# Designing a minibinder against a bacterial nucleotidyltransferase

The binder covers a mostly helical surface of a bacterial nucleotidyltransferase, where small and hydrophobic residues lie among charged ones, beside a loop bearing a tyrosine. Every structure and binding outcome described here is computed rather than measured.

Target sequence: MDDRKDFLDSLEALRNALKHEKEAKNSKLIAAGIAKLFETCFEYAWKLLKQEVNKSGIEAYSPRDTIKAAGRTGVLGDVELWLGFLEDRNLSMHDYIGISNDEYLKTIKAFVIEAGKL

The binder has 67 residues and meets this surface with two helices.

Starting sequence: SSRRSRLERKRQLIIGAKVENAALLAEYRRVRREGPTDIVVNAVEWAERKAEDLDEALRDVDEALAQ

Computed backbone of the complex, before any changes:
């Protein structure tokens, strides 16, 4: 129905969770909650990007291909930042390979700024 | 062989992560029962997803070691 509303709601939830950023540095529970909210918002964000590139006749079936196509069609101004968000999300899902909590929080904060431009 | 040694090290890392995540998940579920805030609910969901992913990763490594 209105996928932009779902995206905006998820972005606001993530912004609210980031108000607990200081606590996340010493709480795995809070860090995990923020990480999950980021994952949800990221999923909505790339689905919006997919819809935008479809307007140019491009079918993209993965977040990576979608982000690249969004750059080519001018939907995204900074493709490299968005590919970095994708990479860090993927690293966070592999605990035994890892990204530090501090690095991940920096990524999530940068994502909120860029996603707010959608 | 070096392939077997790499797989066995990966297996050890996965088991360690599973043990740690199981303890965190149990703690997060206790906190959720006492006060299910949005952050706490999402922390449980994060840990549940990680448990599923780690179970799958262990099965994959064990299958590779059996070959």
């Amino acid at each position: 129905m209105d996928d932009r509303k779902d995206f905006l709601d998820s972005l606001e939830a993530l912004r609210n969770a980031l108000k607990h950023e200081k606590e996340a540095k010493n709480s795995k529970l809070i860090a995990a909650g923020i990480a999950k909210l980021f994952e949800t918002c990221f999923e909505y964000a790339w689905k919006l990007l997919k819809q935008e590139v479809n307007k140019s006749g491009i079918e993209a079936y993965s977040p990576r291909d979608t982000i690249k196509a969004a750059g080519r069609t001018g939907v995204l101004g900074d493709v490299e930042l968005w590919l970095g968000f994708l990479e860090d999300r993927n690293l966070s899902m592999h605990d035994y390979i890892g990204i530090s909590n501090d690095e991940y929080l920096k990524t999530i904060k940068a994502f909120v700024i860029e996603a707010g431009k959608l | 062989s070096s392939r077997r040694s790499r797989l066995e090290r990966k297996r050890q890392l996965i088991i360690g992560a599973k043990v740690e995540n199981a303890a965190l998940l149990a703690e997060y579920r206790r906190v959720r029962r006492e006060g299910p805030t949005d952050i706490v609910v999402n922390a449980v969901e994060w840990a549940e997803r990680k448990a599923e992913d780690l179970d799958e990763a262990l099965r994959d490594v064990d299958e590779a070691l059996a070959q």

Each round mutates the best design so far, and its mutations carry forward only if predicted binding improves. Target residues are always identified as such; all others belong to the binder.

## The charged patch and the helical face

Problem: In round 1, Arg49Glu reverses a charge on helix 2, where arginine forms a salt bridge with target Glu39 and rests against target Met93. Where does the variant land relative to the starting design?

Solution: Above it in predicted binding, so Arg49Glu carries forward. Glu49 lies against target Lys36 and forms a salt bridge with it, which probably outweighs repulsion from nearby target Glu39.

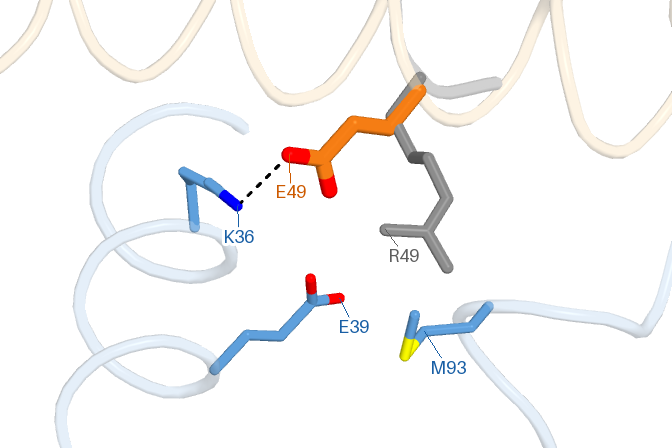
Arg49Glu, with the old side chain gray, the new one orange, and target Lys36, Glu39 and Met93 blue. Each close-up shows one of several predicted models, with close polar atoms joined by dashes; only those that persist from model to model count as bonds in the text.

Problem: Round 2 combines Tyr28Ile and Asn42Met. Tyr28, on helix 1, touches target Lys28 and Leu29 and hydrogen-bonds to their backbone; Asn42, on helix 2, meets target Gly33, Lys36 and Leu37. Does the pair improve recognition?

Solution: No, predicted recognition worsens greatly, and no reliable bound arrangement emerges. Branched isoleucine or longer methionine may fit poorly, but their effects cannot be separated.

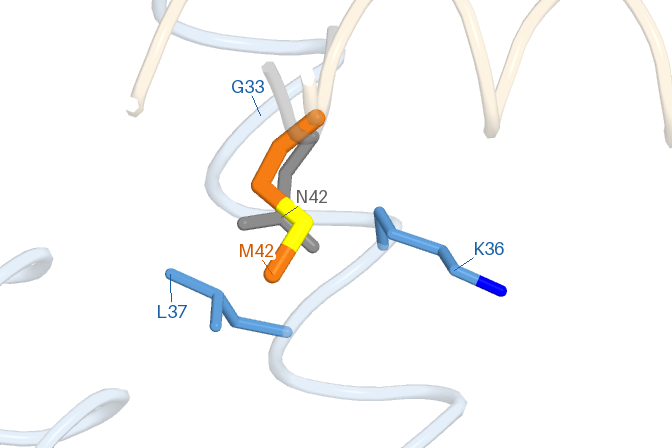
Asn42Met beside target Gly33, Lys36 and Leu37.

Problem: Round 3 makes Ala43Trp on helix 2, where alanine nestles against target Leu29 and Ala32. True or false: the variant binds less well than the best design so far.

Solution: True, it is predicted to bind far less well, and its placement becomes uncertain. A space suited to a methyl group probably cannot hold tryptophan's rings.

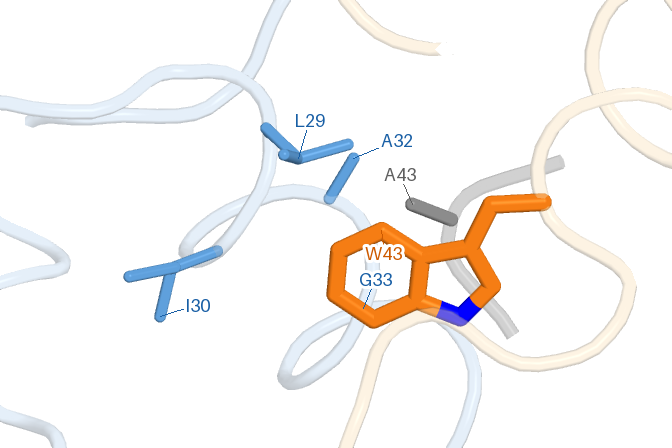
Ala43Trp with target Leu29, Ile30, Ala32 and Gly33.

Problem: Round 4 brings Val40Tyr and Glu49Gln to helix 2. Val40 touches target Leu29, and Glu49 pairs with target Lys36. Is binding unchanged?

Solution: No, computed binding drops sharply, leaving no dependable picture of the complex. Tyrosine may crowd target Leu29, and neutral glutamine cannot form a salt bridge; either or both could be responsible.

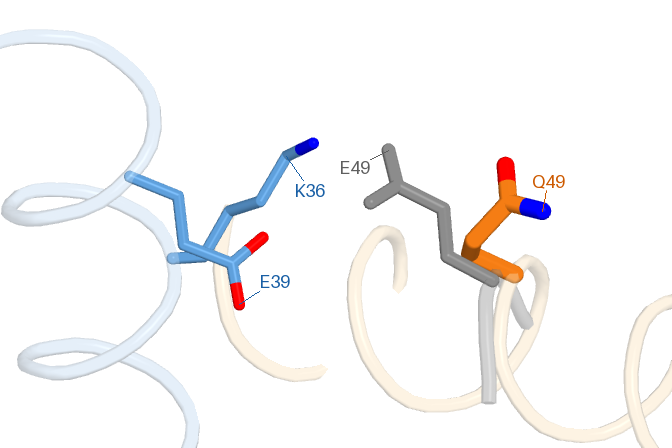
Glu49Gln near target Lys36 and Glu39.

Problem: Round 5 pairs Glu20Asp with Ile39Gln. Glu20, on helix 1, forms a salt bridge with target Lys28; Ile39, on helix 2, sits against target Ala17, His20 and Ile30. Where does this variant land relative to the best design so far?

Solution: Far below it in the predictions, with no clear position on the target. Shorter aspartate may struggle to reach the lysine, while polar glutamine may suit the largely hydrophobic patch poorly.

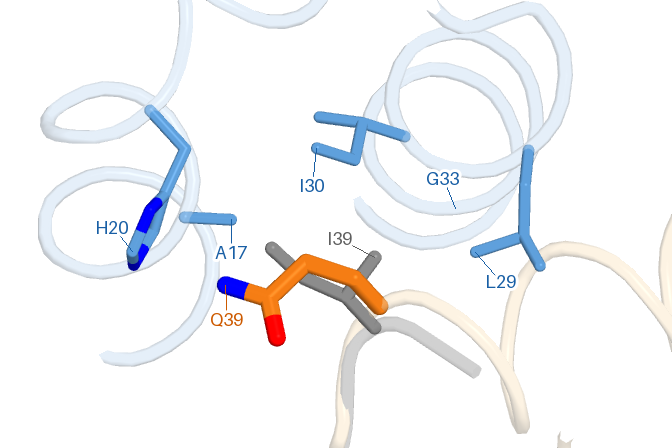
Ile39Gln, overlaid on the earlier design's pose, with target Ala17, His20 and Ile30.

## The loop and the neighboring helices

Problem: Round 6 makes Lys10Trp on helix 1, where lysine lies against Tyr96 in the target's loop. Does it improve recognition?

Solution: No, modelled recognition worsens. Trp10 reaches target Tyr96 and Ile97, but Ile14 and Ala57 lose contact with that tyrosine while Ala17 gains it, and Glu49 loses its packing against target Lys36. The bulky ring seems to shift how the binder sits.

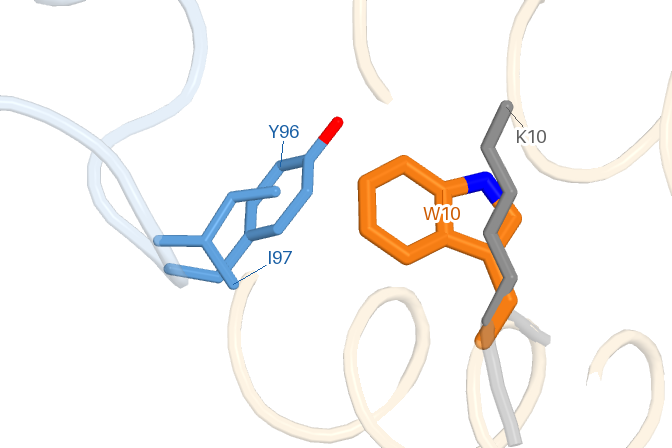
Lys10Trp beside target Tyr96 and Ile97.

Problem: Round 7 combines Leu24Trp and Ala43Tyr. Leu24, on helix 1, touches target Lys28, and Ala43 meets target Leu29 and Ala32. True or false: binding falls short of the best design so far.

Solution: True, by a wide predicted margin, and the binder cannot be placed with confidence. As in round 3, a large ring at position 43 probably holds the helices apart, though Trp24 may contribute.

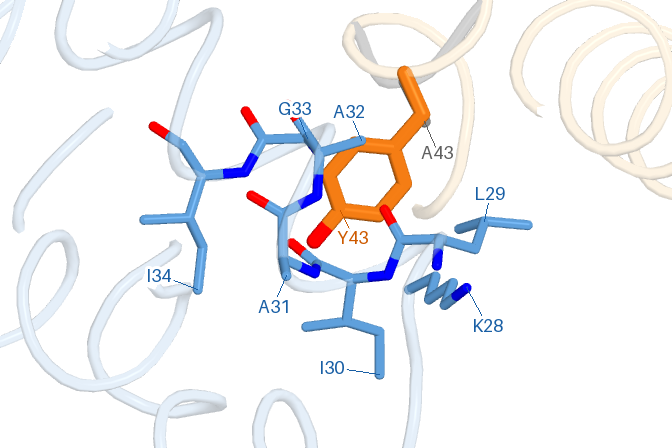
Ala43Tyr, overlaid on the earlier design's pose, with target Lys28 through Ile34.

Problem: Round 8 makes Tyr28Ala and Trp46Tyr. Tyr28 hydrogen-bonds to the backbone of target Lys28 and Leu29; Trp46, on helix 2, covers target Ala32, Ala35, Lys36, Glu39 and Ser92. Is binding unchanged?

Solution: Yes, predicted binding is about the same. Ala28 still touches target Leu29, now joined by Leu24, and Tyr46 retains target Ala32, Ala35 and Lys36. The hydrogen bonds from Tyr28 appear dispensable in this combination.

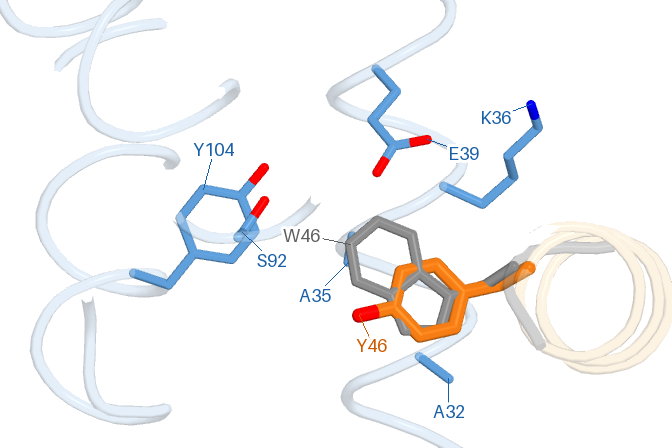
Trp46Tyr with target Ala32, Ala35, Lys36, Glu39 and Ser92.

Problem: Round 9 pairs Leu13Ala with Asp53Asn. Leu13, on helix 1, only grazes target Tyr96 and Ile97, as Asp53, on helix 2, does target Met93 and His94. Where does the variant land?

Solution: On par with the best design so far, as computed. Ala13 meets target Tyr96, and Asn53 hydrogen-bonds to target His94 and the backbone of target Met93. Losses elsewhere, including Ile39's contact with target His20, may offset these gains.

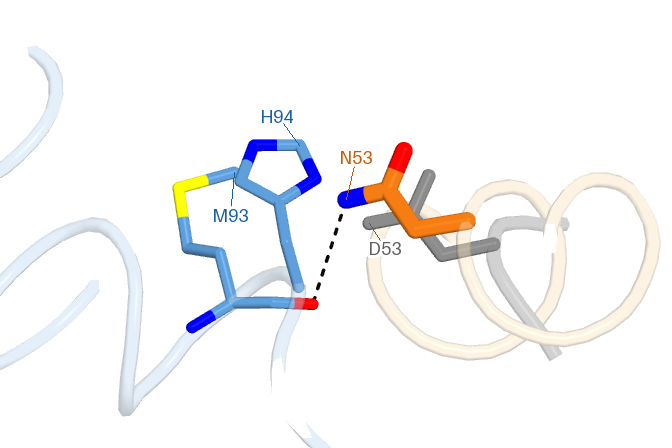
Asp53Asn beside target Met93 and His94.

Problem: Round 10 combines Asn42Gly and Trp46Tyr. Asn42 meets target Gly33, Lys36 and Leu37, and Trp46 covers the patch around target Ala35. Does recognition improve?

Solution: No, predicted recognition is essentially unaffected. Gly42 makes only slight contact, while Tyr46 keeps most of tryptophan's packing and hydrogen-bonds to the backbone of target Ser92. That bond may help offset Leu54 and Ala57 losing touch with target Tyr96.

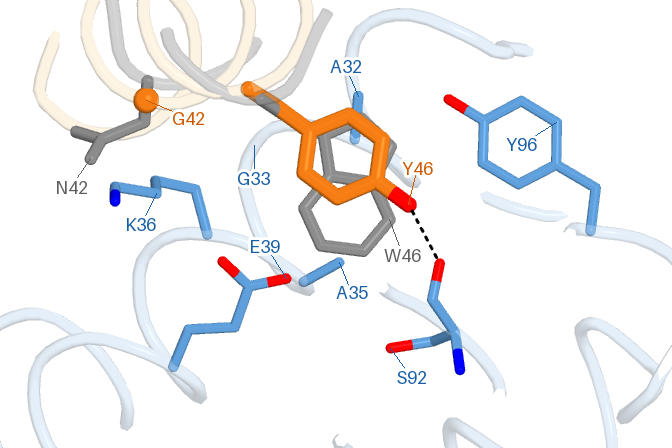
Trp46Tyr and Asn42Gly with target Ala32, Gly33, Ala35, Lys36 and Ser92.

Problem: Round 11 makes Ile39Pro and Trp46Phe. Ile39 rests on target Ala17, His20 and Ile30, and Trp46 on the patch around target Ala35. True or false: the variant binds less well than the best design so far.

Solution: True, its expected binding is much weaker. Phe46 retains most of the aromatic contacts, but Pro39 merely brushes target Leu29, Ile30 and Gly33. Lost isoleucine packing is a plausible cause, although neither mutation is tested alone.

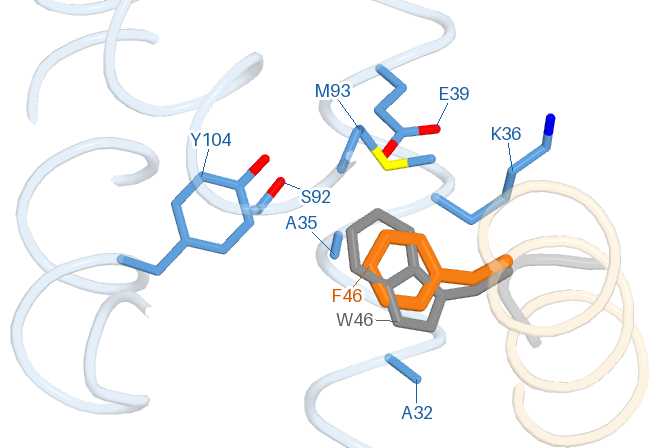
Trp46Phe with target Ala32, Ala35, Lys36 and Glu39.

## The rim of the interface

Problem: Round 12 brings Tyr28Ala and Val31Ala to helix 1. Both old residues touch target Leu29, and Tyr28 hydrogen-bonds to the target backbone there. Is binding unchanged?

Solution: No, predicted binding goes up, and both mutations carry forward. The alanines hardly reach target Leu29, but Leu24 and Glu27 now settle against it, perhaps because less bulk lets the helix approach differently. Val31Ala is never tested alone, so the credit belongs to the pair.

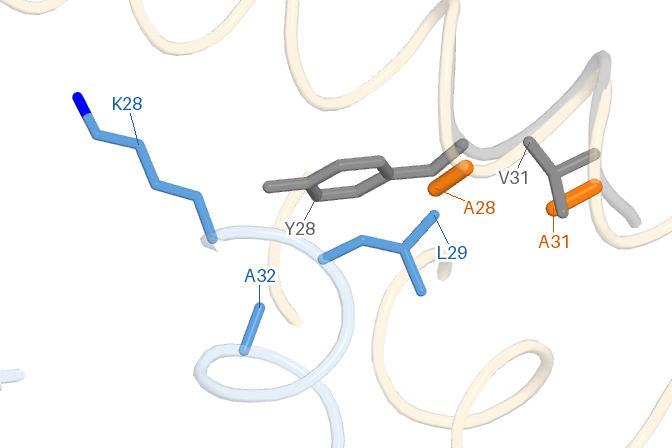
Tyr28Ala and Val31Ala near target Lys28, Leu29 and Ala32.

Problem: Round 13 makes Ser5Glu early in helix 1, where serine has no lasting target contact. Where does this variant land relative to the best design so far?

Solution: Level with it in the predictions. Glutamate finds no steady partner either, probably because it lies too far from the target.

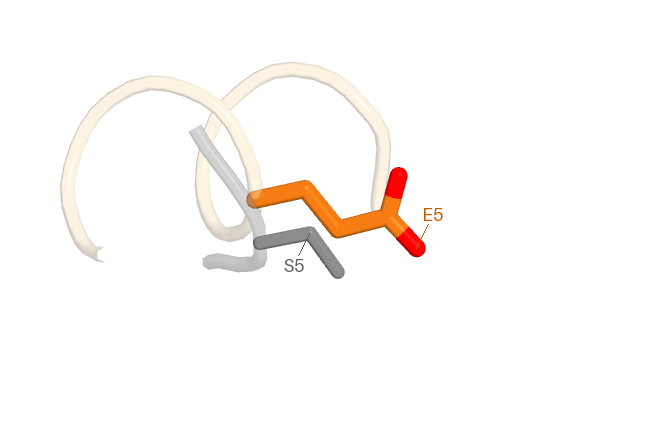
Ser5Glu, with no target residue close enough to be drawn.

Problem: Round 14 combines Ser5Glu with Asp53Val. Ser5 lies away from the interface, and Asp53 skims target Met93 and His94. Does recognition improve?

Solution: No, computed recognition stays about the same. Glu5 remains out of contact, while Val53 rests against target Met93 and His94, apparently too small a gain to matter here.

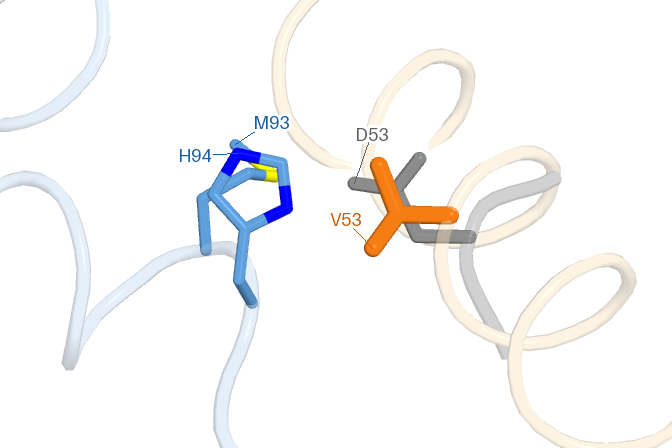
Asp53Val beside target Met93 and His94.

Problem: Round 15 tests Asp53Asn alone, removing the charge that skirts target Met93 and His94. True or false: binding no longer matches the best design so far.

Solution: False, it is predicted to bind about as well. Asn53 only grazes target Met93, and Glu27 loses contact with target Leu29. The hydrogen bonds of round 9 do not recur, suggesting that they depend on the surrounding sequence.

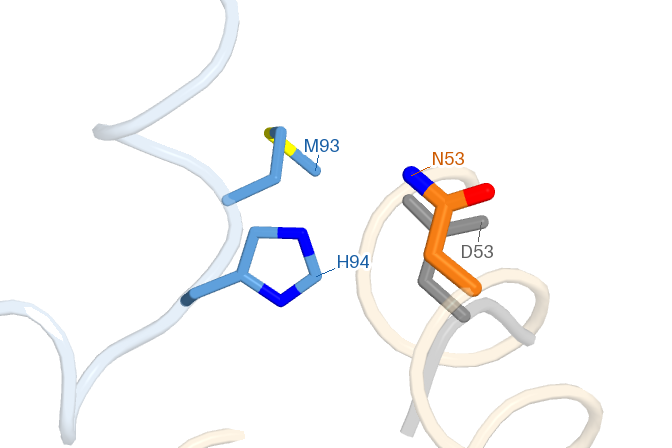
Asp53Asn with target Met93 and His94.

Problem: Round 16 makes Asp38Leu and Asp53Val on helix 2. Asp38 has no stable target contact, and Asp53 lightly touches target Met93 and His94. Is binding unchanged?

Solution: No, modelled binding rises, and both mutations are kept. Leu38 meets target Leu37, and Val53 lies against target Met93 and His94. Since Val53 brings no clear gain in round 14, the hydrophobic contact between leucines probably matters, alone or together with the valine.

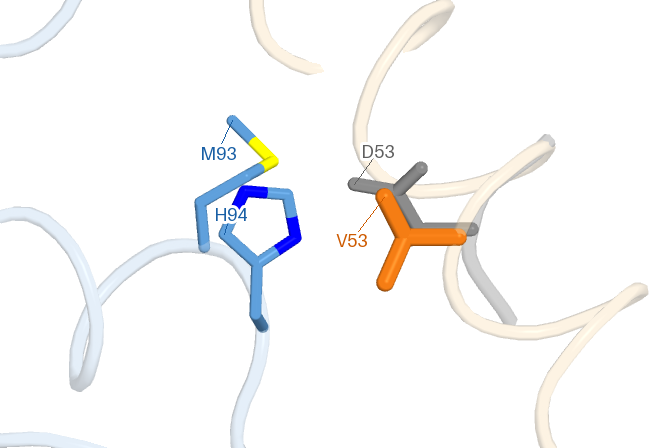
Asp53Val near target Met93 and His94.

## The whole interface

The best design overall comes from round 16 and carries Tyr28Ala, Val31Ala, Asp38Leu, Arg49Glu and Asp53Val. Its predicted binding is far better than that of the start, and its interface is modelled with confidence.

Final sequence: SSRRSRLERKRQLIIGAKVENAALLAEARRARREGPTLIVVNAVEWAEEKAEVLDEALRDVDEALAQ

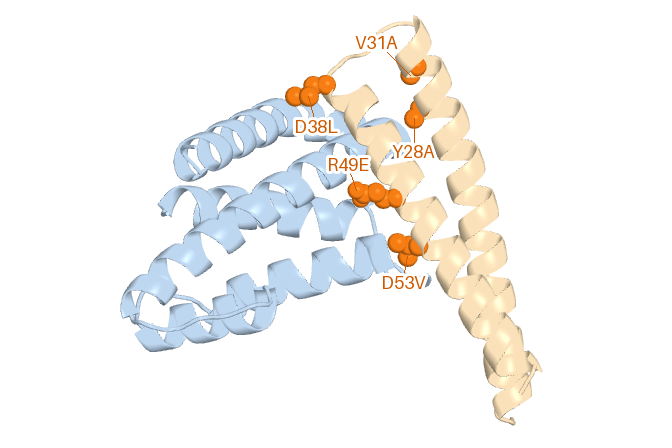
The final complex, with the target pale blue, the binder pale orange, and side chains that differ from the start as orange spheres.

The predictions favor an interface centered on helix 2: hydrophobic Ile39 against target Ala17, His20 and Ile30, small Ala43 against target Leu29 and Ala32, and an aromatic residue at 46 over target Ala32, Ala35 and Lys36. Tryptophan serves there, and tyrosine is tolerated in the combinations tried. They prefer glutamate to arginine at 49, facing target Lys36, and the best design keeps Glu20 paired with target Lys28.

Around this center, they favor alanines together at 28 and 31, and Leu38 together with Val53, while Lys10, Leu13 and Ile14 cover target Tyr96. They argue against large rings at 43 and tryptophan at 10. Less certainly, because these mutations come only in pairs, they disfavor glutamine or proline at 39 and added bulk at 24, 40 or 42.